Binder edits against a NIPSNAP family protein from Microbacterium, worked one at a time

The target is a NIPSNAP family protein from Microbacterium.

Target sequence: MPQVTVHLRYEIDPDKLEEFTHYGREWIRLVDKLGGTHHGYFLPSEGDSDEAFALFTFPSLAEYEAYRTASFSDPECVAMFDYARETGCIRRYERRFLAPVLS
Starting binder sequence: SKNMSEKAKKFIEKIQKIFDAFQKVFNAKKGDDDDDDDNELLVLLLAEANDLQDEYILDFSSDSGKELAKMLMSLKERILSALNQ

Backbone model:
């Protein structure tokens, strides 16, 4: 399986931007911890105030799925899932799989 | 008592729908038919299961959703095992 890039599009509560920023900083670290390469979180700047994006890459679909499974038992990941739900900073989000062209 | 929320019932129904679709593809693969369309269908089902995982993350606490998480991870493992042949 080739490399896979995950694109996340978030609808956020703009009154909770600080909470969402914390969520994003932690997930940059957590994705790296679990074998991925995170490309960053991108927050509203000009235009829409409730839309944000994240991108990260895994070496294969199999390694991506191992990350998804591990995240459900990793205490730090579980705490961040609870954090997102408890703060309400994320209204909903969407995931897409992309084939990267990185060079 | 009822104890299962309406959200949990709907989530289980979504898991079951994906599982039923998986079972049809898996039963078709039992023959000598090596069909690229079957693997494409399995990849689509895995994507649907990943969408359910995202829904779970926003809708259920780690305490109250533990059994739902187990059901979902079991479904994903079955799909991944079938893709690995």
């Amino acid at each position: 399986m080739p490399q896979v890039t995950v694109h996340l599009r978030y609808e956020i509560d703009p009154d909770k931007l600080e909470e969402f920023t914390h969520y994003g900083r932690e997930w940059i670290r957590l994705v790296d911890k679990l074998g991925g390469t995170h490309h960053g979180y991108f927050l509203p700047s000009e235009g829409d105030s409730d839309e944000a994006f994240a991108l990260f890459t895994f070496p294969s679909l199999a390694e991506y799925e191992a990350y998804r499974t591990a995240s459900f038992s990793d205490p730090e990941c579980v705490a961040m899932f609870d954090y997102a739900r408890e703060t309400g900073c994320i209204r909903r989000y969407e995931r897409r799989f992309l084939a990267p062209v990185l060079s | 008592s009822k104890n299962m929320s309406e959200k949990a019932k709907k989530f289980i129904e979504k898991i079951q729908k994906i599982f039923d679709a998986f079972q049809k593809v898996f039963n078709a693969k039992k023959g000598d038919d090596d069909d690229d369309d079957d693997n494409e269908l399995l990849v689509l089902l895995l994507a649907e299961a990943n969408d359910l995982q995202d829904e779970y993350i926003l809708d259920f606490s780690s305490d109250s959703g533990k059994e739902l998480a187990k059901m979902l991870m079991s479904l994903k493992e079955r799909i991944l095992s079938a893709l690995n042949q």

Every structure and every binding outcome described here is computed, and none has been measured in an experiment.

Take the starting binder as the first incumbent, the design each candidate must beat. What happens if a candidate carries D54R in the binder's second helix and F60M in the loop that follows it? It is a far poorer predicted binder, and the incumbent stays. In the incumbent, the binder's Asp54 forms salt bridges with the target's Arg68 and Arg95, and it hydrogen-bonds to and packs against Tyr93. Phe60 only grazes the target's Arg85. The model finds no dependable placement for the candidate, so its new contacts can't be read. A likely reason for the fall is charge, since arginine at 54 would face two target arginines, but the two edits were not separated.

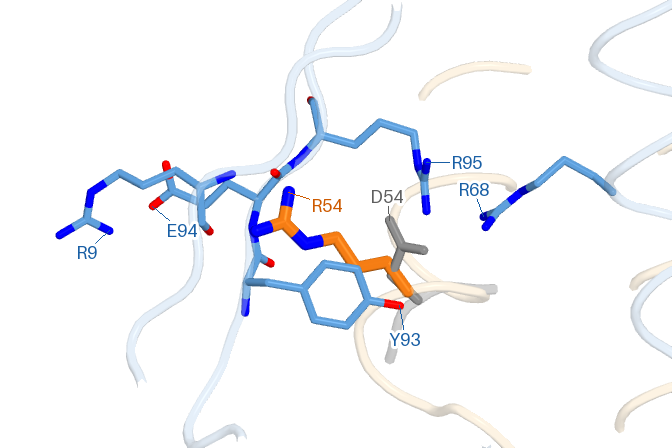
The edit D54R, with the old side chain in gray, the new one in orange and the target's residues, including Arg68, Tyr93 and Arg95, in blue; the variant is laid onto the earlier design's pose. Dashes in these pictures mark polar contacts in a single prediction; the text follows the consensus of the predictions, so the two can differ.

Ser62 sits at the start of the binder's third helix. Does S62T, which keeps the hydroxyl and adds a methyl group, help or hurt? Predicted affinity falls by a large margin, and Ser62 is retained. Ser62 makes hydrogen bonds to the target's Asp82 through both its side chain and its backbone, and Thr62 holds no steady contact at all. The whole pose moves too: the binder's Leu58 gives up Ile90 and Tyr93 for Arg85, while Leu46 and Ala47 pick up Leu61 and Phe97. The extra bulk may not fit beside Asp82.

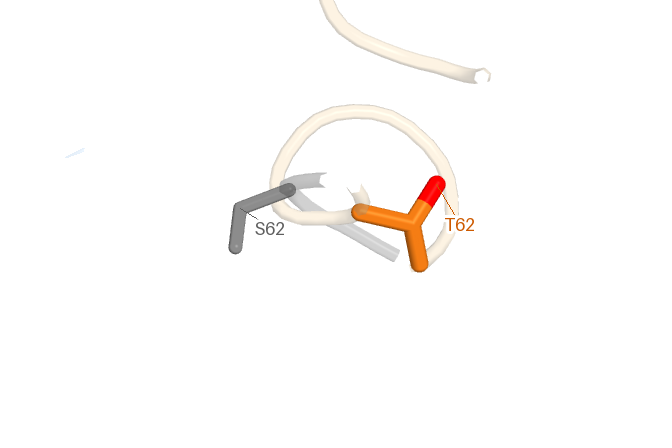
The edit S62T, with the old binder laid onto the new pose; no target residue is close enough to be drawn.

What if three hydrophobic residues change together, I57L and L58R in the second helix and L80T in the third? The candidate is predicted to bind far more weakly, and the incumbent stands. Leu57 still packs against the target's Phe72 and Phe81, as Ile57 did. The losses lie at the other two positions: Leu58 packed on Ile90, Arg92 and Tyr93, whereas Arg58 comes only within loose reach of Arg85, and Thr80 drops the contact Leu80 had with Glu65. Placing a positive charge in an arginine-rich area probably hurts, though the trial can't divide the blame.

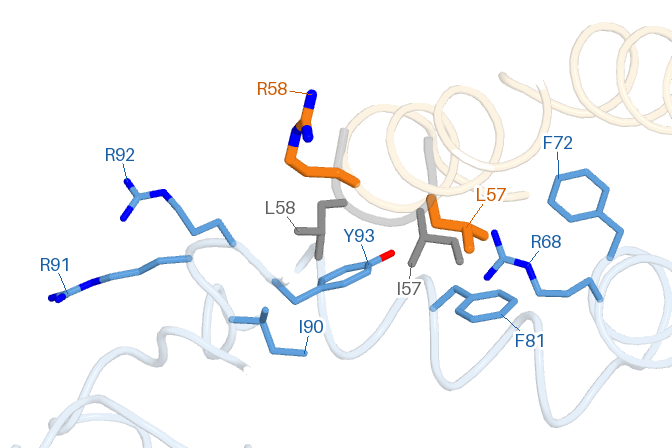
The edits I57L and L58R, shown with target residues including Phe72, Phe81, Ile90, Arg92 and Tyr93.

Ala69 lies in the third helix. Is there room there for the slightly larger, more polar side chain of A69T? The candidate is a poorer predicted binder, so alanine remains. Ala69 packs on the target's Phe72, and so does Thr69. The listed contacts therefore don't explain the drop; the added size or polarity beside an aromatic ring is one possible cause.

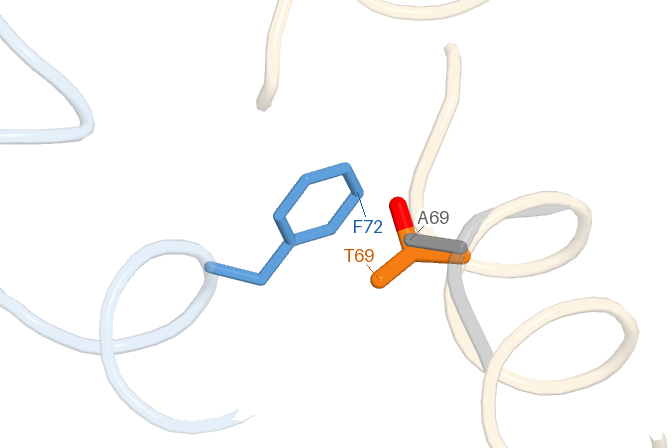
The edit A69T beside the target's Phe72.

Lys76 is further along the same helix. Does K76R, which swaps one positive side chain for another, make any difference? It gives a better predicted binder and becomes the new incumbent. Lys76 has a salt bridge with the target's Glu65 and sits near the like-charged Arg68. Arg76 keeps the salt bridge and adds side-chain hydrogen bonds to Thr69 and to the backbone of Glu65. One hydrogen bond from the binder's Asn50 to Arg68 is lost. Arginine can form more hydrogen bonds than lysine, which plausibly accounts for the gain.

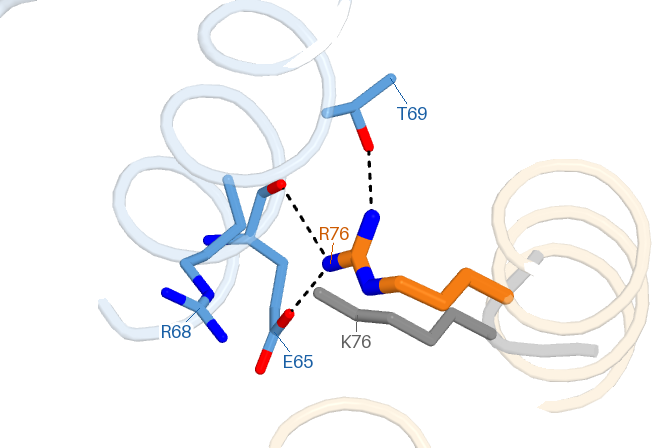
The edit K76R, with the target's Glu65, Arg68 and Thr69.

Now the second helix takes three edits at once: N50E, D54W and I57Y. Can larger and more aromatic side chains serve here? Predicted affinity drops sharply, and the incumbent is kept. Glu50 places a negative charge near the target's Glu65, where Asn50 had made a hydrogen bond. Trp54 packs on Tyr23, Phe81, Ala84 and Tyr93, but the salt bridges from Asp54 to Arg68 and Arg95 are gone. Tyr57 still touches Phe72 and Phe81. The pose shifts as well, so no single edit can be held responsible, though the altered charges at 50 and 54 are reasonable suspects.

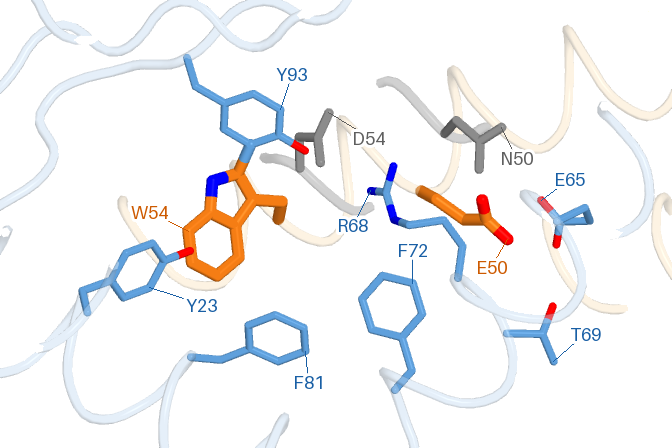
The edits D54W and N50E, with target residues including Glu65, Arg68, Phe81 and Tyr93.

How does the third helix fare with A69P and R76Y together? This candidate is predicted to bind more weakly, and it is set aside. Pro69 loses the contact with the target's Phe72. Tyr76 still hydrogen-bonds to and packs on Glu65, but without the salt bridge or the hydrogen bond to Thr69. The pose shifts, and the binder's Asn50 and Gln53 lose hydrogen bonds to Glu65 and Arg68. Proline tends to disrupt helices and tyrosine carries no positive charge, so either edit could contribute.

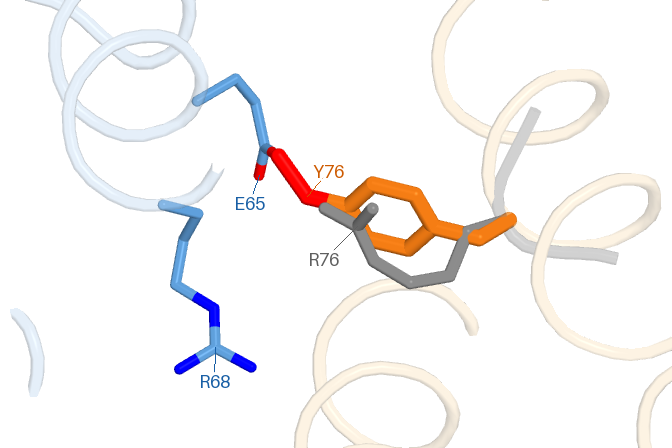
The edit R76Y, with the target's Glu65 and Arg68 and the old binder laid onto the new pose.

Suppose I57M and F60I are made together, each trading one hydrophobic residue for another. Is that a harmless exchange? The prediction is much poorer, and the incumbent holds. Ile57 packs on the target's Phe72 and Phe81, while Phe60 only skims Arg85. The model settles on no trustworthy pose for the candidate, so the contacts give no explanation, and the two edits can't be told apart.

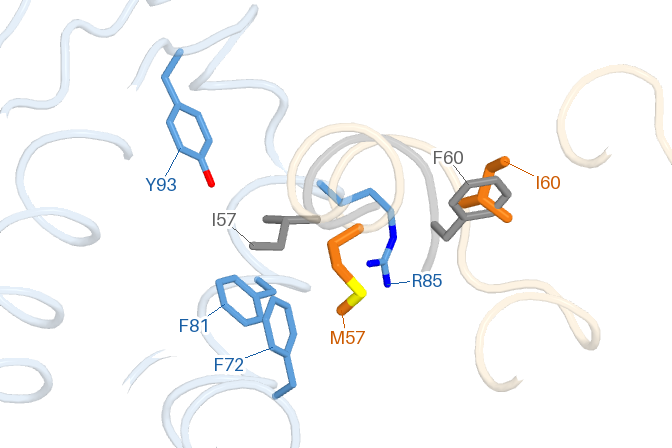
The edits I57M and F60I, with the target's Phe72, Phe81, Arg85 and Tyr93.

Returning to position 69, would a purely hydrophobic side chain, A69I, do better? It too is a poorer predicted binder, and Ala69 stays. Ile69 keeps the packing on the target's Phe72, and the binder even gains a hydrogen bond from Gln53 to Arg68 and packing of Met73 on Thr69. The contacts don't account for the fall. Because threonine and isoleucine both lose ground while still touching Phe72, extra size at this spot is a plausible problem.

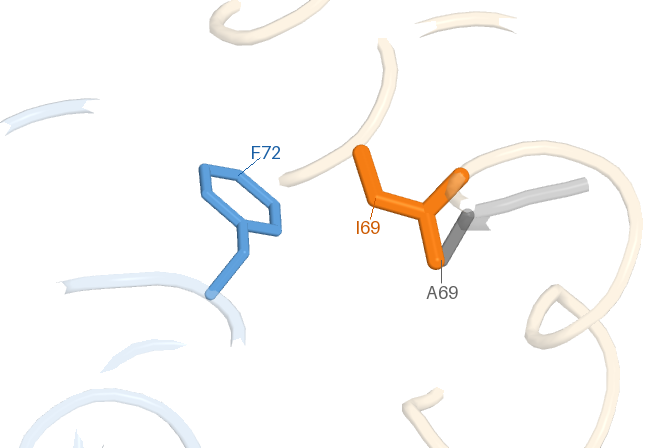
The edit A69I beside the target's Phe72.

What can I15A in the first helix and D59N at the end of the second do, when neither position has much contact with the target? Together they bring a predicted gain, and this candidate is the new incumbent. Residue 15 touches nothing on the target before or after, and Asp59 had only brushed Arg85. The pose shifts, however: the binder's Val43 and Leu46 now pack on Phe97, and Leu46 also reaches Leu61, while Gln53 and Tyr56 lose contacts with Arg68 and Phe72. The contacts don't show how either edit causes this, and the credit can't be divided.

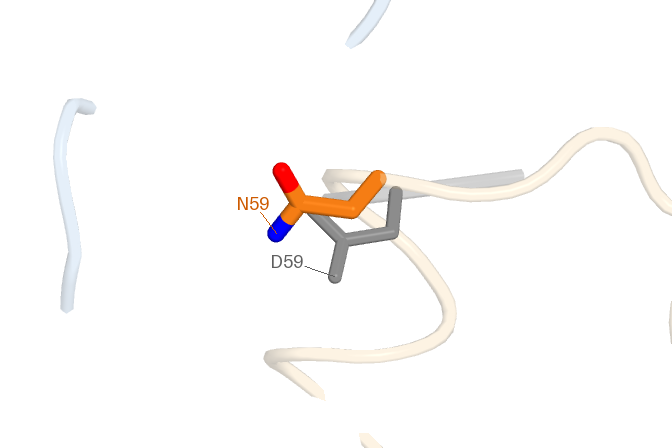
The edit D59N; no target residue is close enough to be drawn.

Could the interface tolerate three modest substitutions, L46I, L58V and R76Q? The candidate ranks as a poorer predicted binder, and the incumbent remains. Ile46 keeps the target's Phe97 but loses Leu61 and Glu65. Val58 keeps Ala84 and Tyr93 but loses Ile90. Gln76 is left with only a slight approach to Glu65, its salt bridge and hydrogen bonds gone. Loss of the positive charge at 76 is a likely contributor, but the edits came as a set.

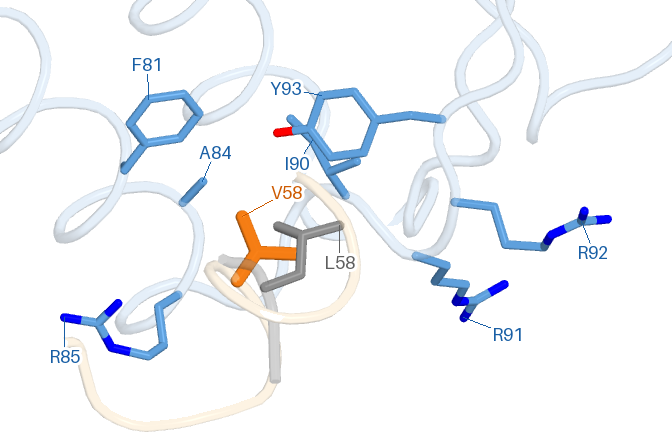
The edit L58V, with target residues including Ala84, Arg85, Ile90 and Tyr93.

Next come A47K, Q53L and L58Q, all in the second helix. Does changing the polarity at these three positions pay? Predicted affinity falls a long way, and none of the edits is kept. Ala47 had packed on the target's Phe97, but Lys47 is merely near Arg95. Leu53 still packs on Phe72, as Gln53 did. Gln58 retains Tyr93 and loses Ala84 and Ile90. Polar or charged side chains may suit the greasy contacts at 47 and 58 poorly, though the trial doesn't isolate them.

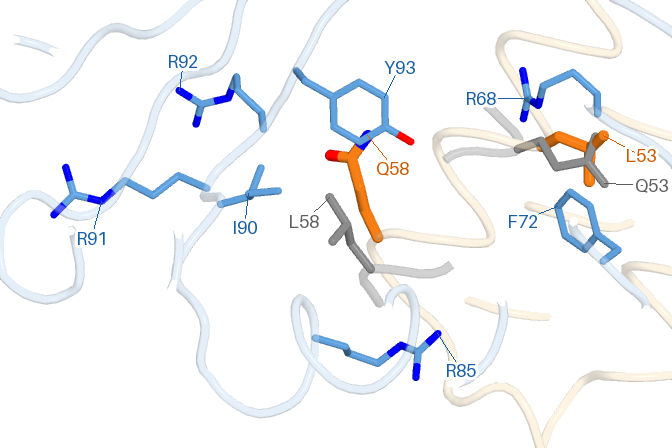
The edits L58Q and Q53L, with target residues including Arg68, Phe72, Ile90 and Tyr93.

What becomes of Arg76 if it alone is replaced, by R76H? The result is a far weaker predicted binder, and arginine stays. His76 hydrogen-bonds to and packs on the target's Glu65, but the salt bridge and the hydrogen bond to Thr69 disappear. Elsewhere, the binder's Val43, Leu46 and Ala47 all lose Phe97. Histidine is mostly uncharged at neutral pH, which fits the idea that a lasting positive charge matters here.

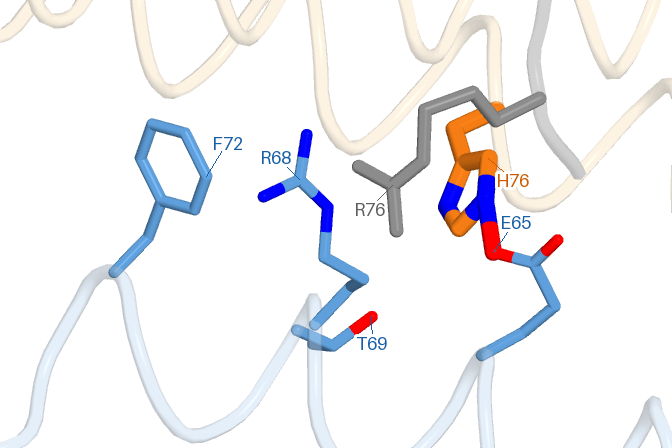
The edit R76H, with the target's Glu65, Arg68, Thr69 and Phe72.

Gln53 faces an aromatic residue of the target. Would the large aromatic side chain of Q53W exploit that? No: the candidate is predicted to bind much more weakly, and glutamine is retained. Trp53 packs on both Phe72 and Arg68, more than Gln53 does. Yet the binder's Val43 and Leu46 lose Phe97, and Leu46 loses Leu61 as well. The bulk of tryptophan may push the helix away from those contacts.

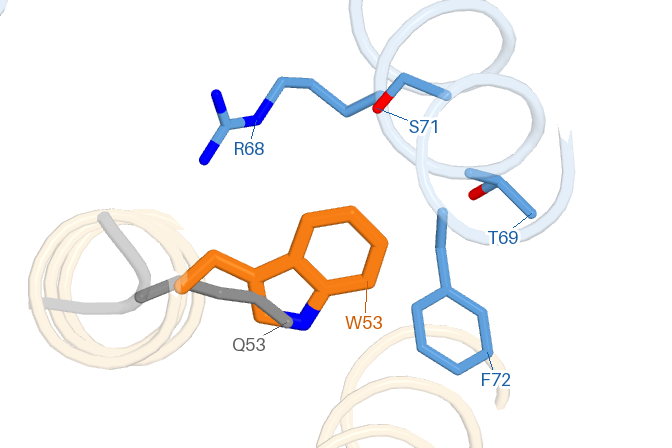
The edit Q53W, with the target's Arg68, Thr69, Ser71 and Phe72.

Is Asp54 needed at all, or will the small, neutral side chain of D54A do? The candidate is a far poorer predicted binder, and Asp54 is kept. The aspartate's salt bridges to the target's Arg68 and Arg95 and its contacts with Tyr93 can't be made by alanine. No reliable pose emerges for the candidate, but the loss of the negative charge is a natural explanation, and here the edit stands alone.

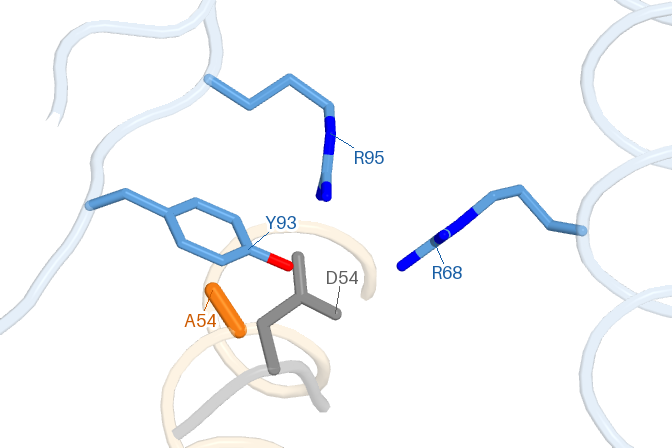
The edit D54A, with the target's Arg68, Tyr93 and Arg95.

Three edits are made together: L44K and I57Y in the second helix, and S62V in the third. How does the set perform? It is a better predicted binder and takes over as the incumbent. Residue 44 has no steady contact before or after. Tyr57 keeps the target's Phe72 but gives up Phe81 and a backbone hydrogen bond to Arg85. Ser62 had already lost its hold on Asp82 in the current pose, and Val62 now packs on Val78 and Phe81. That hydrophobic contact probably helps, but the share of each edit is unknown.

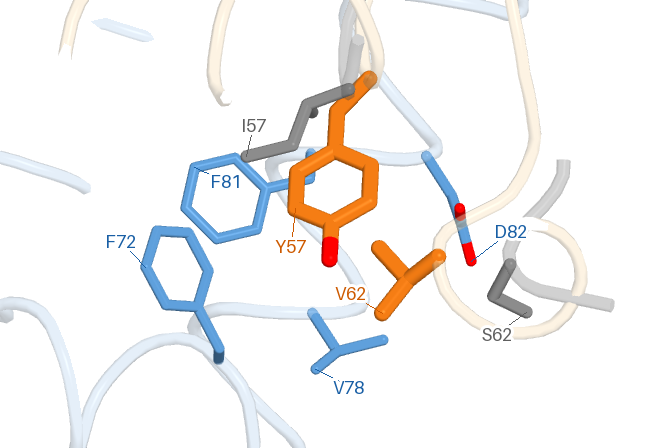
The edits I57Y and S62V, with the target's Phe72, Val78, Phe81 and Asp82.

Finally, do V43I in the second helix and K70Q in the third change anything? The prediction is about level with the incumbent, so they are not carried forward. Ile43 packs on the target's Phe97 just as Val43 does, and residue 70 touches nothing in either version. Similar contacts fit a similar result.

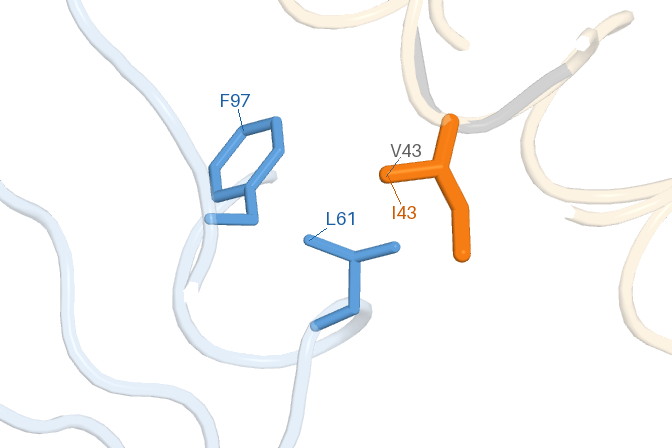
The edit V43I, with the target's Leu61 and Phe97.

The best design is therefore the one that carries K76R, I15A, D59N, L44K, I57Y and S62V, and it is a far better predicted binder than the starting design.

Final binder sequence: SKNMSEKAKKFIEKAQKIFDAFQKVFNAKKGDDDDDDDNELLVKLLAEANDLQDEYYLNFSVDSGKELAKMLMSLRERILSALNQ

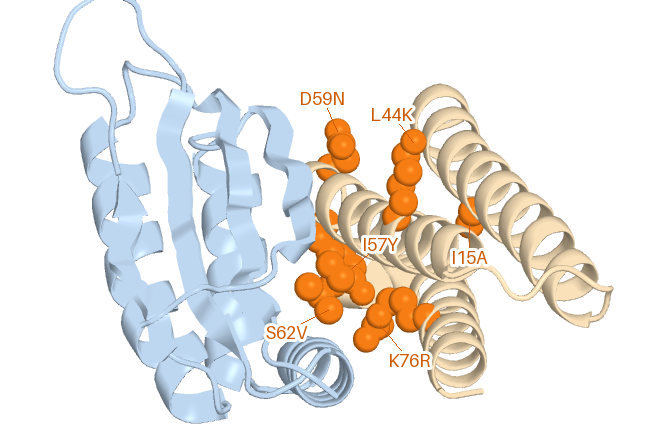
The whole final complex, with the target in pale blue, the binder in pale orange and the side chains that differ from the start as orange spheres.

What, then, does this target want from a binder? The predictions favor charges that complement its own. At position 54, a negative side chain answers the target's Arg68 and Arg95; alanine alone costs a great deal, and arginine and tryptophan fail in combinations. At position 76, a positive side chain answers Glu65. Arginine is favored over lysine, and histidine is much worse even though it still touches Glu65. Asn50 hydrogen-bonds to Glu65 and Arg68 in the final model, and the one candidate with glutamate there fares badly, though not by that edit alone.

Hydrophobic side chains appear to suit positions 43, 46, 47 and 58, which meet Leu61, Phe97, Ile90 and Tyr93. Valine and isoleucine look interchangeable at 43. Arginine, valine and glutamine at 58 all appear in losing sets, so leucine is the safer choice, without proof from a single edit. Tyrosine at 57 and valine at 62 belong to a winning set, but tyrosine also appears in a losing one, and the value of 62 seems to depend on the pose.

Bulk calls for caution. Position 69 favors alanine over threonine and isoleucine, and position 53 favors glutamine over tryptophan, even where the larger side chain keeps or adds contacts. The predictions thus favor matching charge and fit first, and don't reward added contact for its own sake.